Target, a metal-sulfur cluster assembly factor from Devosia: MTFEPSIAPSLQPSLARVLDPEIGINIVDLGLVYLAQERDRHIDVQMTLTSRACPMGRLVIEEVRDQVASDFPAAVTVNIELVWDPPWNPDFINDAGRRALGRQPKGNS

Starting nanobody, numbered sequentially along the chain: QVQLVESGGALVQPGGSLRLSCAASGFTSDIYLMRWYRQAPGKEREWVAGMIIGFDFTSYEDSVKGRFTISRDDARNTVYLQMNSLKPEDTAVYYCNVFFGGEYWGQGTQVTVSS

Here is the predicted structure of the unmutated complex.
């Protein structure tokens, strides 16, 4: 199965600041963002969650909206659409996401 | 409160095998990231292996691929690290780590590989 998301380079840094609360990898590298584009100051994002049963899904959507709105204050609209097709799969995790799985801890307990 | 308890660390001969366990409690999620790290004296803690609970997804640091296997027992809510073909350089304190809204760590279990 081929996963080919379409993310505008201008939006990628903003989206990549948002972490999935269950896995702790940013939503771009985890493969949760399927489409992100800006046209005439209208921003549209299509994204998913790791499952329909994710209890923190609404918080993730609101964090995405807040982050994009903060980084793009001239935007006329910011629309974040939750989609379920295709369902998310760990194969959608990109190379940077796979490296993040193996990140070295910063601190020590 | 999230709690992680490692067990199974021991002294073993080179070439030997050992299975570590990590019992996790204090959170409710069908999907989360569980990882094993290790720290040898005087070195930084390093990642060893990871598993996304809820999916058939595992990953390994290159030096342990083919020797270590991470797995889960659904009935016991416990994650295992099966370590085969152990080498002296595998000597370390092994920690389990869970991400769930933040990082959580166990207290570690000592593995010593020496003749």
């Amino acid at each position: 199965m081929t996963f080919e998301p379409s993310i505008a380079p201008s939006l990628q840094p903003s989206l990549a600041r948002v972490l999935d609360p269950e896995i702790g990898i940013n939503i771009v590298d985890l493969g949760l963002v399927y489409l992100a584009q800006e046209r005439d100051r209208h921003i549209d994002v299509q994204m998913t969650l790791t499952s329909r049963a994710c209890p923190m899904g609404r918080l993730v959507i609101e964090e995405v909206r807040d982050q994009v709105a903060s980084d793009f204050p001239a935007a006329v609209t910011v629309n974040i659409e939750l989609v379920w097709d295709p369902p998310w799969n760990p194969d959608f995790i990109n190379d940077a996401g796979r490296r993040a799985l193996g990140r070295q801890p910063k601190g020590n307990s | 409160q999230v709690q992680l308890v490692e067990s199974g660390g021991a002294l073993v001969q080179p070439g030997g095998s050992l299975r570590l366990s990590c019992a996790a409690s204090g959170f409710t999620s069908d999907i989360y990231l569980m990882r094993w790290y290790r720290q040898a004296p005087g070195k930084e803690r390093e990642w060893v292996a990871g598993m996304i609970i809820g999916f058939d997804f595992t990953s390994y640091e290159d030096s342990v691929k083919g020797r270590f296997t991470i797995s889960r027992d659904d009935a016991r809510n416990t994650v295992y690290l099966q370590m085969n073909s152990l080498k002296p350089e595998d000597t370390a304190v092994y920690y389990c780590n869970v991400f769930f809204g933040g990082e959580y760590w166990g207290q570690g279990t000592q593995v010593t590989v020496s003749s």

All structures and effects on binding described here are computed, not measured.

## Mutant 1

What does L33N, in the binder's CDR1, do to the starting design?

Result: It is predicted to weaken binding greatly. L33 rests against target I23 and L101, whereas the mutant cannot be placed reliably. Polar asparagine is probably a poor partner for these hydrophobic side chains.

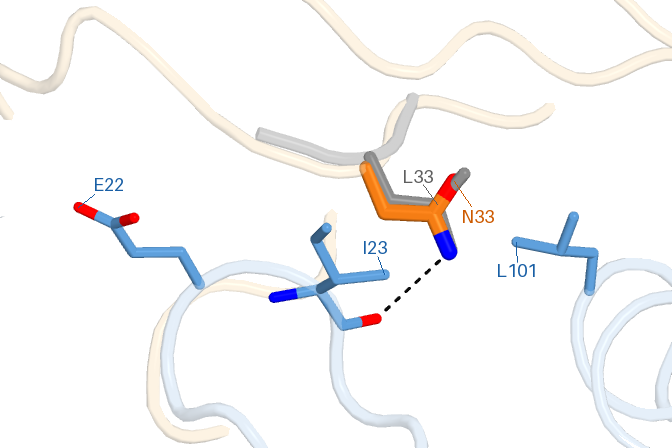
L33N, with the old side chain in gray, the new in orange, and target E22, I23 and L101 in blue. The close-ups each come from a single predicted structure, whose polar contacts are dashed; only those that persist from model to model count as bonds in the text.

## Mutant 2

How does reversing a CDR1 charge with R35E affect binding?

Result: It is expected to hurt badly. R35 lies near positively charged target R103, but also donates a hydrogen bond to the backbone of target L101. Glutamate cannot supply that bond, which may outweigh any relief of repulsion. No dependable binding pose emerges.

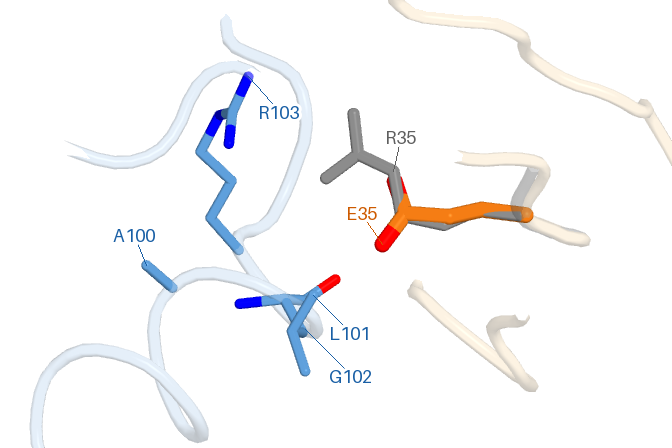
R35E laid onto the earlier pose, beside target A100, L101, G102 and R103.

## Mutant 3

What happens with I31R+L33V, both in CDR1?

Result: Binding is predicted to weaken. I31 touches target I23 and T50, while R31 meets target E22 and hydrogen-bonds to T50. V33 keeps leucine's partners, and binder R35 gains contacts. These changes neither explain the decline nor single out an edit.

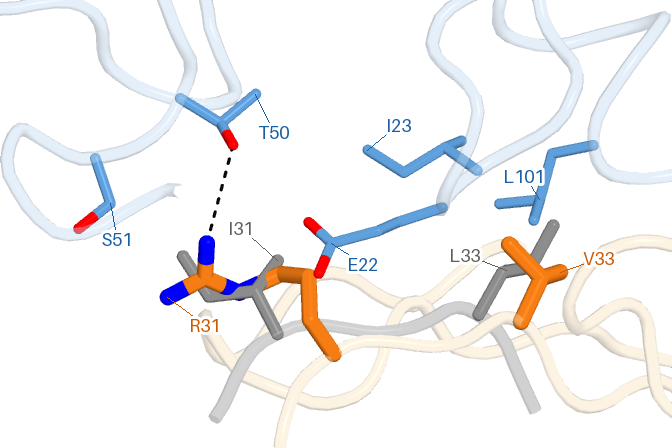
I31R+L33V among target E22, I23, T50, S51 and L101.

## Mutant 4

How does I31T fare, also made from the starting design?

Result: It is expected to help, and becomes the current lead. The smaller threonine gives up target I23 but keeps T50. Binder R35 gains a hydrogen bond to the backbone of target A100 and settles against L101. Less bulk at position 31 may let CDR1 sit more comfortably.

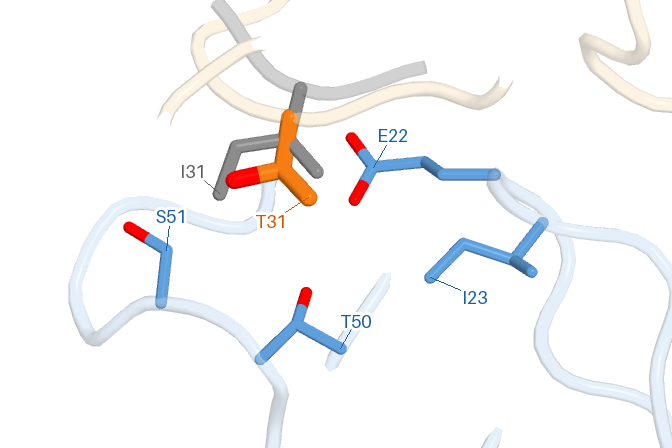
I31T near target E22, I23, T50 and S51.

## Mutant 5

What follows from the aromatic swaps Y32F+F55W, in CDR1 and CDR2?

Result: Together they are predicted to weaken binding. F32 presses on target E22, which Y32 only grazes, and W55 adds target N89 to the existing W88 and P90 contacts. Elsewhere, binder F99 gains target E22, while binder Y37 loses target Q104. Extra contact evidently need not mean a better fit.

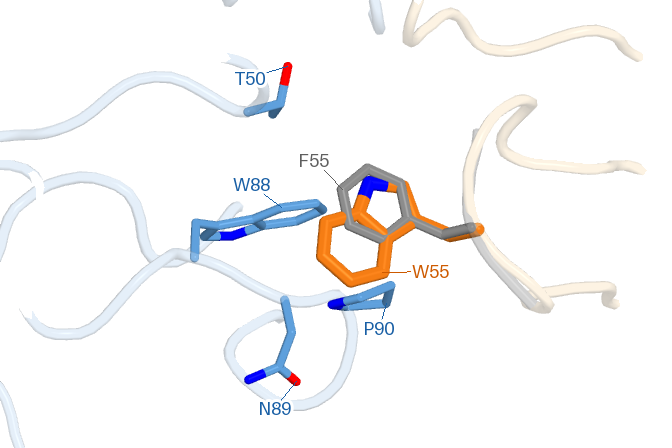
F55W beside target T50, W88, N89 and P90.

## Mutant 6

Does L33F help or hurt the current lead?

Result: It is expected to hurt. Phenylalanine retains contact with target I23 and L101 and a backbone hydrogen bond with E22. However, binder R35 loses its hold on target A100 and L101, suggesting that the larger ring crowds it.

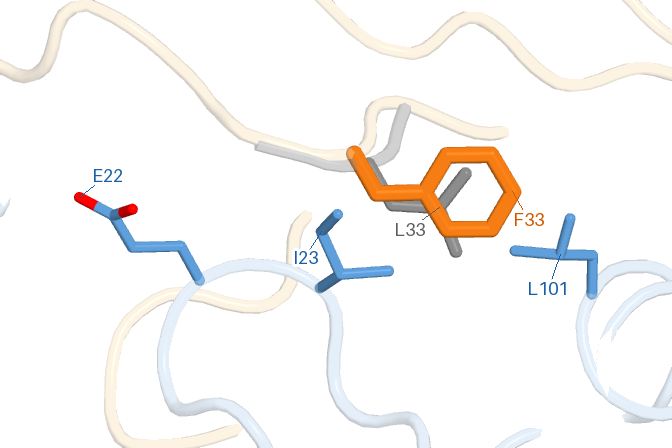
L33F with target E22, I23 and L101.

## Mutant 7

What about the combination L33F+F55W?

Result: The pair is predicted to weaken binding sharply. W55 reaches target N89 and hydrogen-bonds to the backbone of T50, but binder R35 again loses its partners. Since L33F alone costs less, tryptophan appears to add a penalty here, perhaps through its bulk.

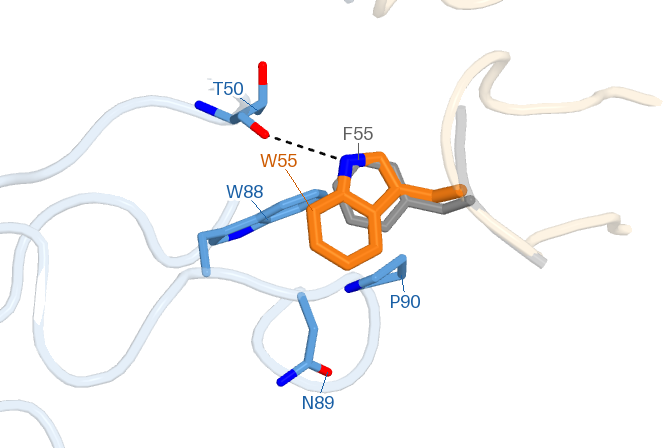
The F55W edit near target T50, W88, N89 and P90.

## Mutant 8

What is the effect of T31K in CDR1?

Result: Predicted binding is much weaker. Lysine touches target S51 in place of T50, although binder F57 gains target I93. Taken with the earlier arginine mutant, this suggests that long, positive side chains fit position 31 poorly.

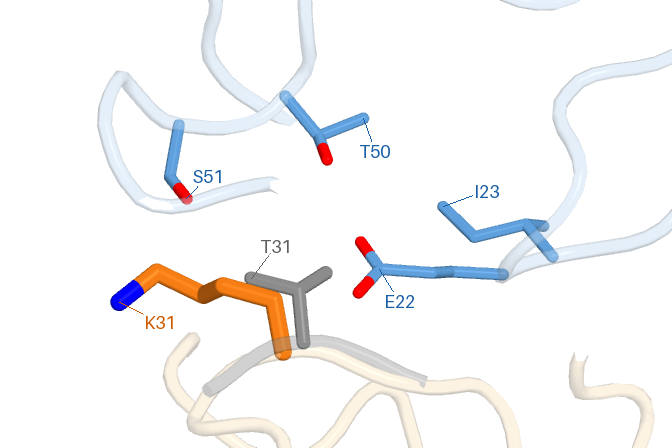
T31K alongside target E22, I23, T50 and S51.

## Mutant 9

What does removing a CDR1 side chain with D30G do?

Result: Binding is expected to stay about the same. D30 only brushes target S51 and A53, and glycine makes no lasting contact, so there seems to be little to lose. The edit is not kept.

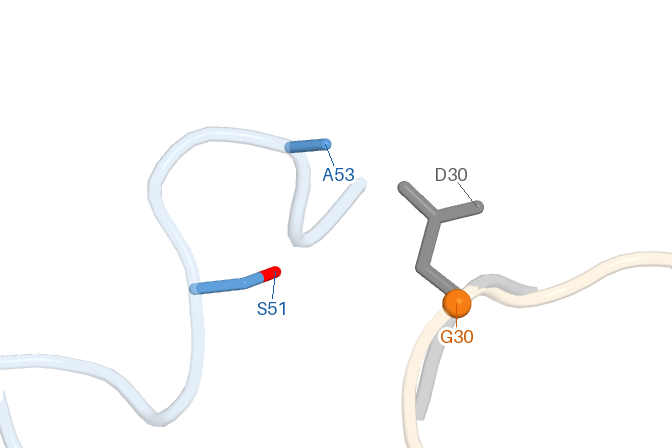
D30G near target S51 and A53.

## Mutant 10

How does D30V+F99K, spanning CDR1 and CDR3, turn out?

Result: It is expected to hurt severely, and its placement on the target is uncertain. F99 normally covers target P21, I23 and G24, a largely nonpolar patch unlikely to welcome lysine. With D30 so peripheral, F99K is the likelier cause, though it is not tested alone.

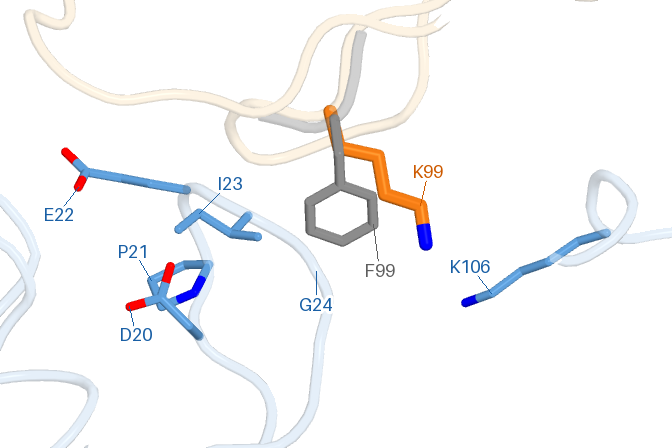
F99K with target D20, P21, E22, I23, G24 and K106.

## Mutant 11

What comes of exchanging leucine for its isomer with L33I?

Result: The swap is predicted to weaken binding. Contacts with target E22, I23 and L101 survive, but binder R35 loses its hydrogen bond to target A100. Position 33 seems to need leucine's shape as well as its hydrophobicity.

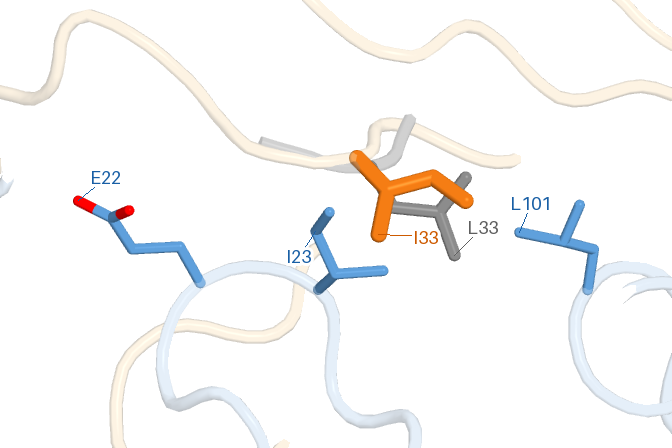
L33I beside target E22, I23 and L101.

## Mutant 12

How does the current lead respond to R35L?

Result: Binding is expected to suffer greatly, with no trustworthy pose. Leucine is hydrophobic, like target L101, but its side chain cannot hydrogen-bond to the target backbone at A100 and L101. Arginine's reach and donor groups probably both matter.

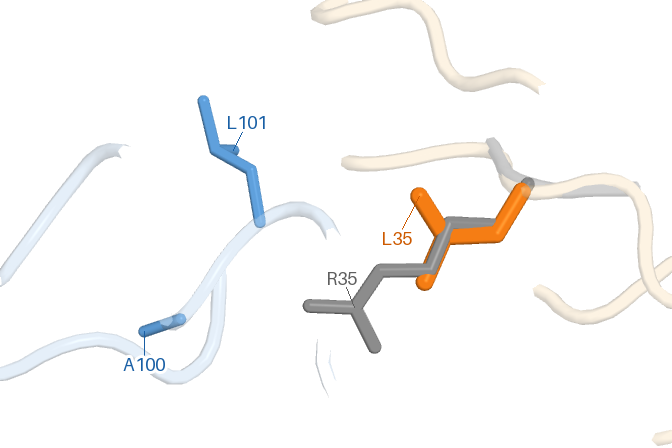
R35L laid onto the earlier pose, near target A100 and L101.

## Mutant 13

What does T31V+F55Y, in CDR1 and CDR2, do?

Result: It is predicted to strengthen binding, and both edits enter the current lead. Valine, similar in shape to threonine, keeps target T50. Y55 retains target W88 and P90, adds N89, and hydrogen-bonds to the backbones of T50 and W88. The new hydroxyl is a plausible source of the gain, but neither edit is isolated.

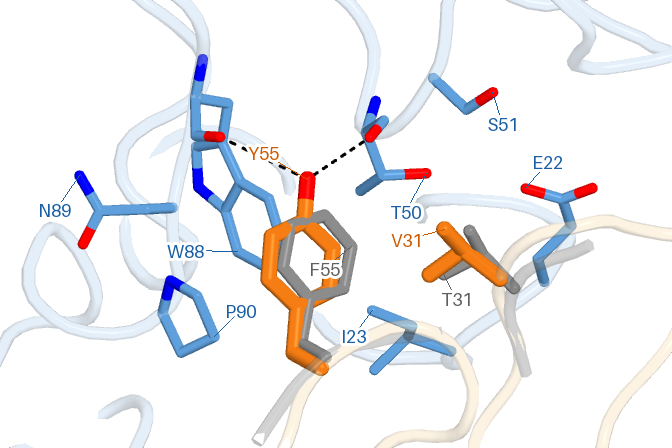
T31V+F55Y with target residues including T50, W88, N89 and P90.

## Mutant 14

What is the outcome of R35I+G101A, in CDR1 and CDR3?

Result: The pair is expected to hurt considerably, and the binder shifts on the target. A101 preserves the backbone hydrogen bond with target P21, whereas I35 loses arginine's hydrogen bonds and scarcely reaches target L101. The other position 35 mutants make R35I the main suspect.

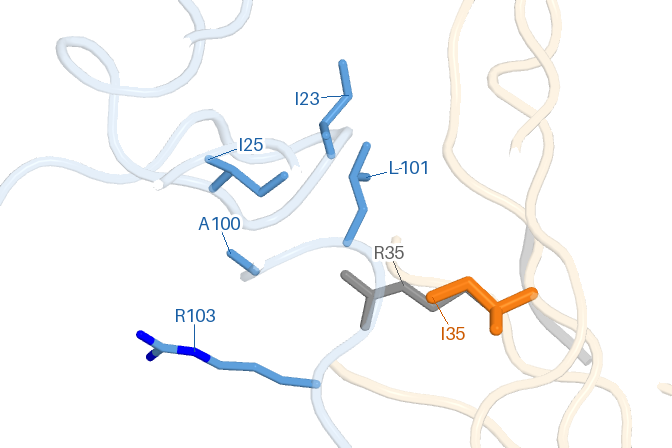
R35I among target I23, I25, A100, L101 and R103.

## Mutant 15

What happens when G101Y puts a ring into CDR3?

Result: Predicted binding is essentially unchanged, so the current lead keeps glycine. Tyrosine maintains the backbone bond and lies against target P21, E22 and M56. Possibly offsetting this, binder Y55 loses its hydrogen bond to target W88 and its N89 contact, and binder F100 leaves target P55.

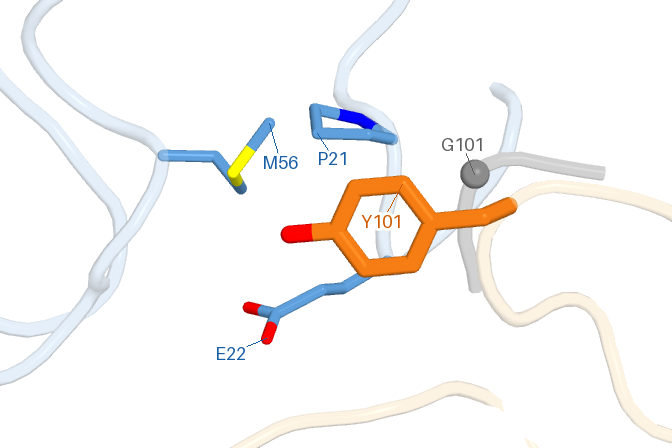
G101Y beside target P21, E22 and M56.

## Mutant 16

How does Y55N+F99G, in CDR2 and CDR3, compare with the current lead?

Result: It is predicted to weaken binding drastically. The binder adopts a different pose, with N55 at target E4 and P5, and G99 at target Q46. Removing both rings probably leaves too little grip on the original target patches around W88 and P21.

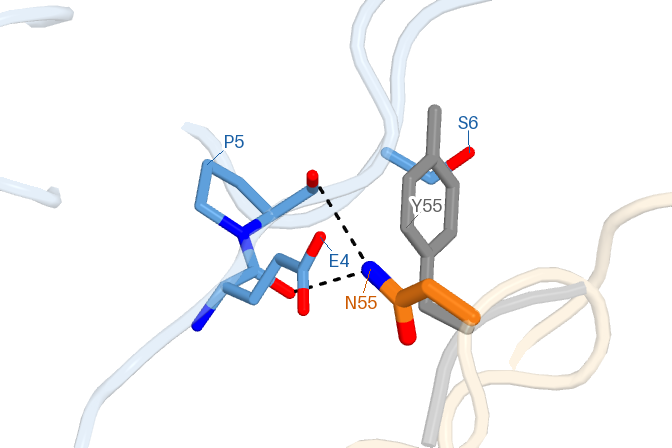
Y55N near target E4, P5 and S6, with the old binder laid onto the new pose.

## Mutant 17

What does adding a positive charge to CDR1 with Y32R do?

Result: It is expected to hurt a great deal. R32 lies against target E22, but binder S29 and L33 lose their hydrogen bonds to that residue, and binder V31 loses target T50. Disturbing the loop apparently costs more than the opposite charges can offer.

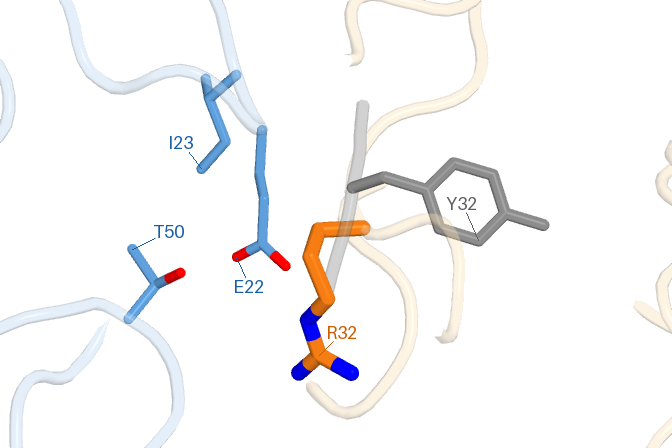
Y32R with target E22, I23 and T50.

## What the predictions favor

The best design is mutant 13, which carries I31V+F55Y relative to the start. It is predicted to bind far better than the starting nanobody, with moderate confidence in the modelled interface.

Final sequence: QVQLVESGGALVQPGGSLRLSCAASGFTSDVYLMRWYRQAPGKEREWVAGMIIGYDFTSYEDSVKGRFTISRDDARNTVYLQMNSLKPEDTAVYYCNVFFGGEYWGQGTQVTVSS

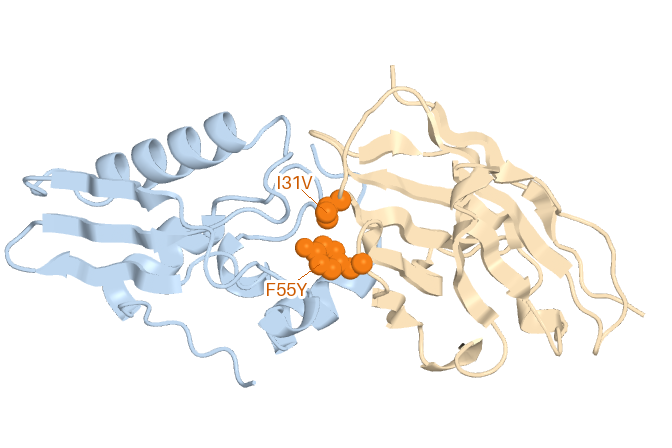
The final complex, with the target in pale blue, the binder in pale orange, and the I31V and F55Y side chains as orange spheres.

The predictions favor a binder that covers the target's hydrophobic patches and hydrogen-bonds to the backbone beside them. In CDR1, that means leucine at 33 against target I23 and L101, arginine at 35 reaching the backbone of target A100 and L101, and a compact threonine or valine at 31 beside target T50.

Aromatic residues appear to carry much of the rest: binder Y55 against target W88 to P90, and binder F99 over target P21, I23 and G24. Binder F57 and F100 and framework Y37, R45, W47 and W105 also make contact, though their preferences are untested.

Binder positions 30 and 101 tolerate the single edits tried, without predicted gain. The changes to avoid in the binder are replacing L33 or R35, placing long positive side chains at 31 or 32, and probably introducing tryptophan at 55 or removing the ring at 99.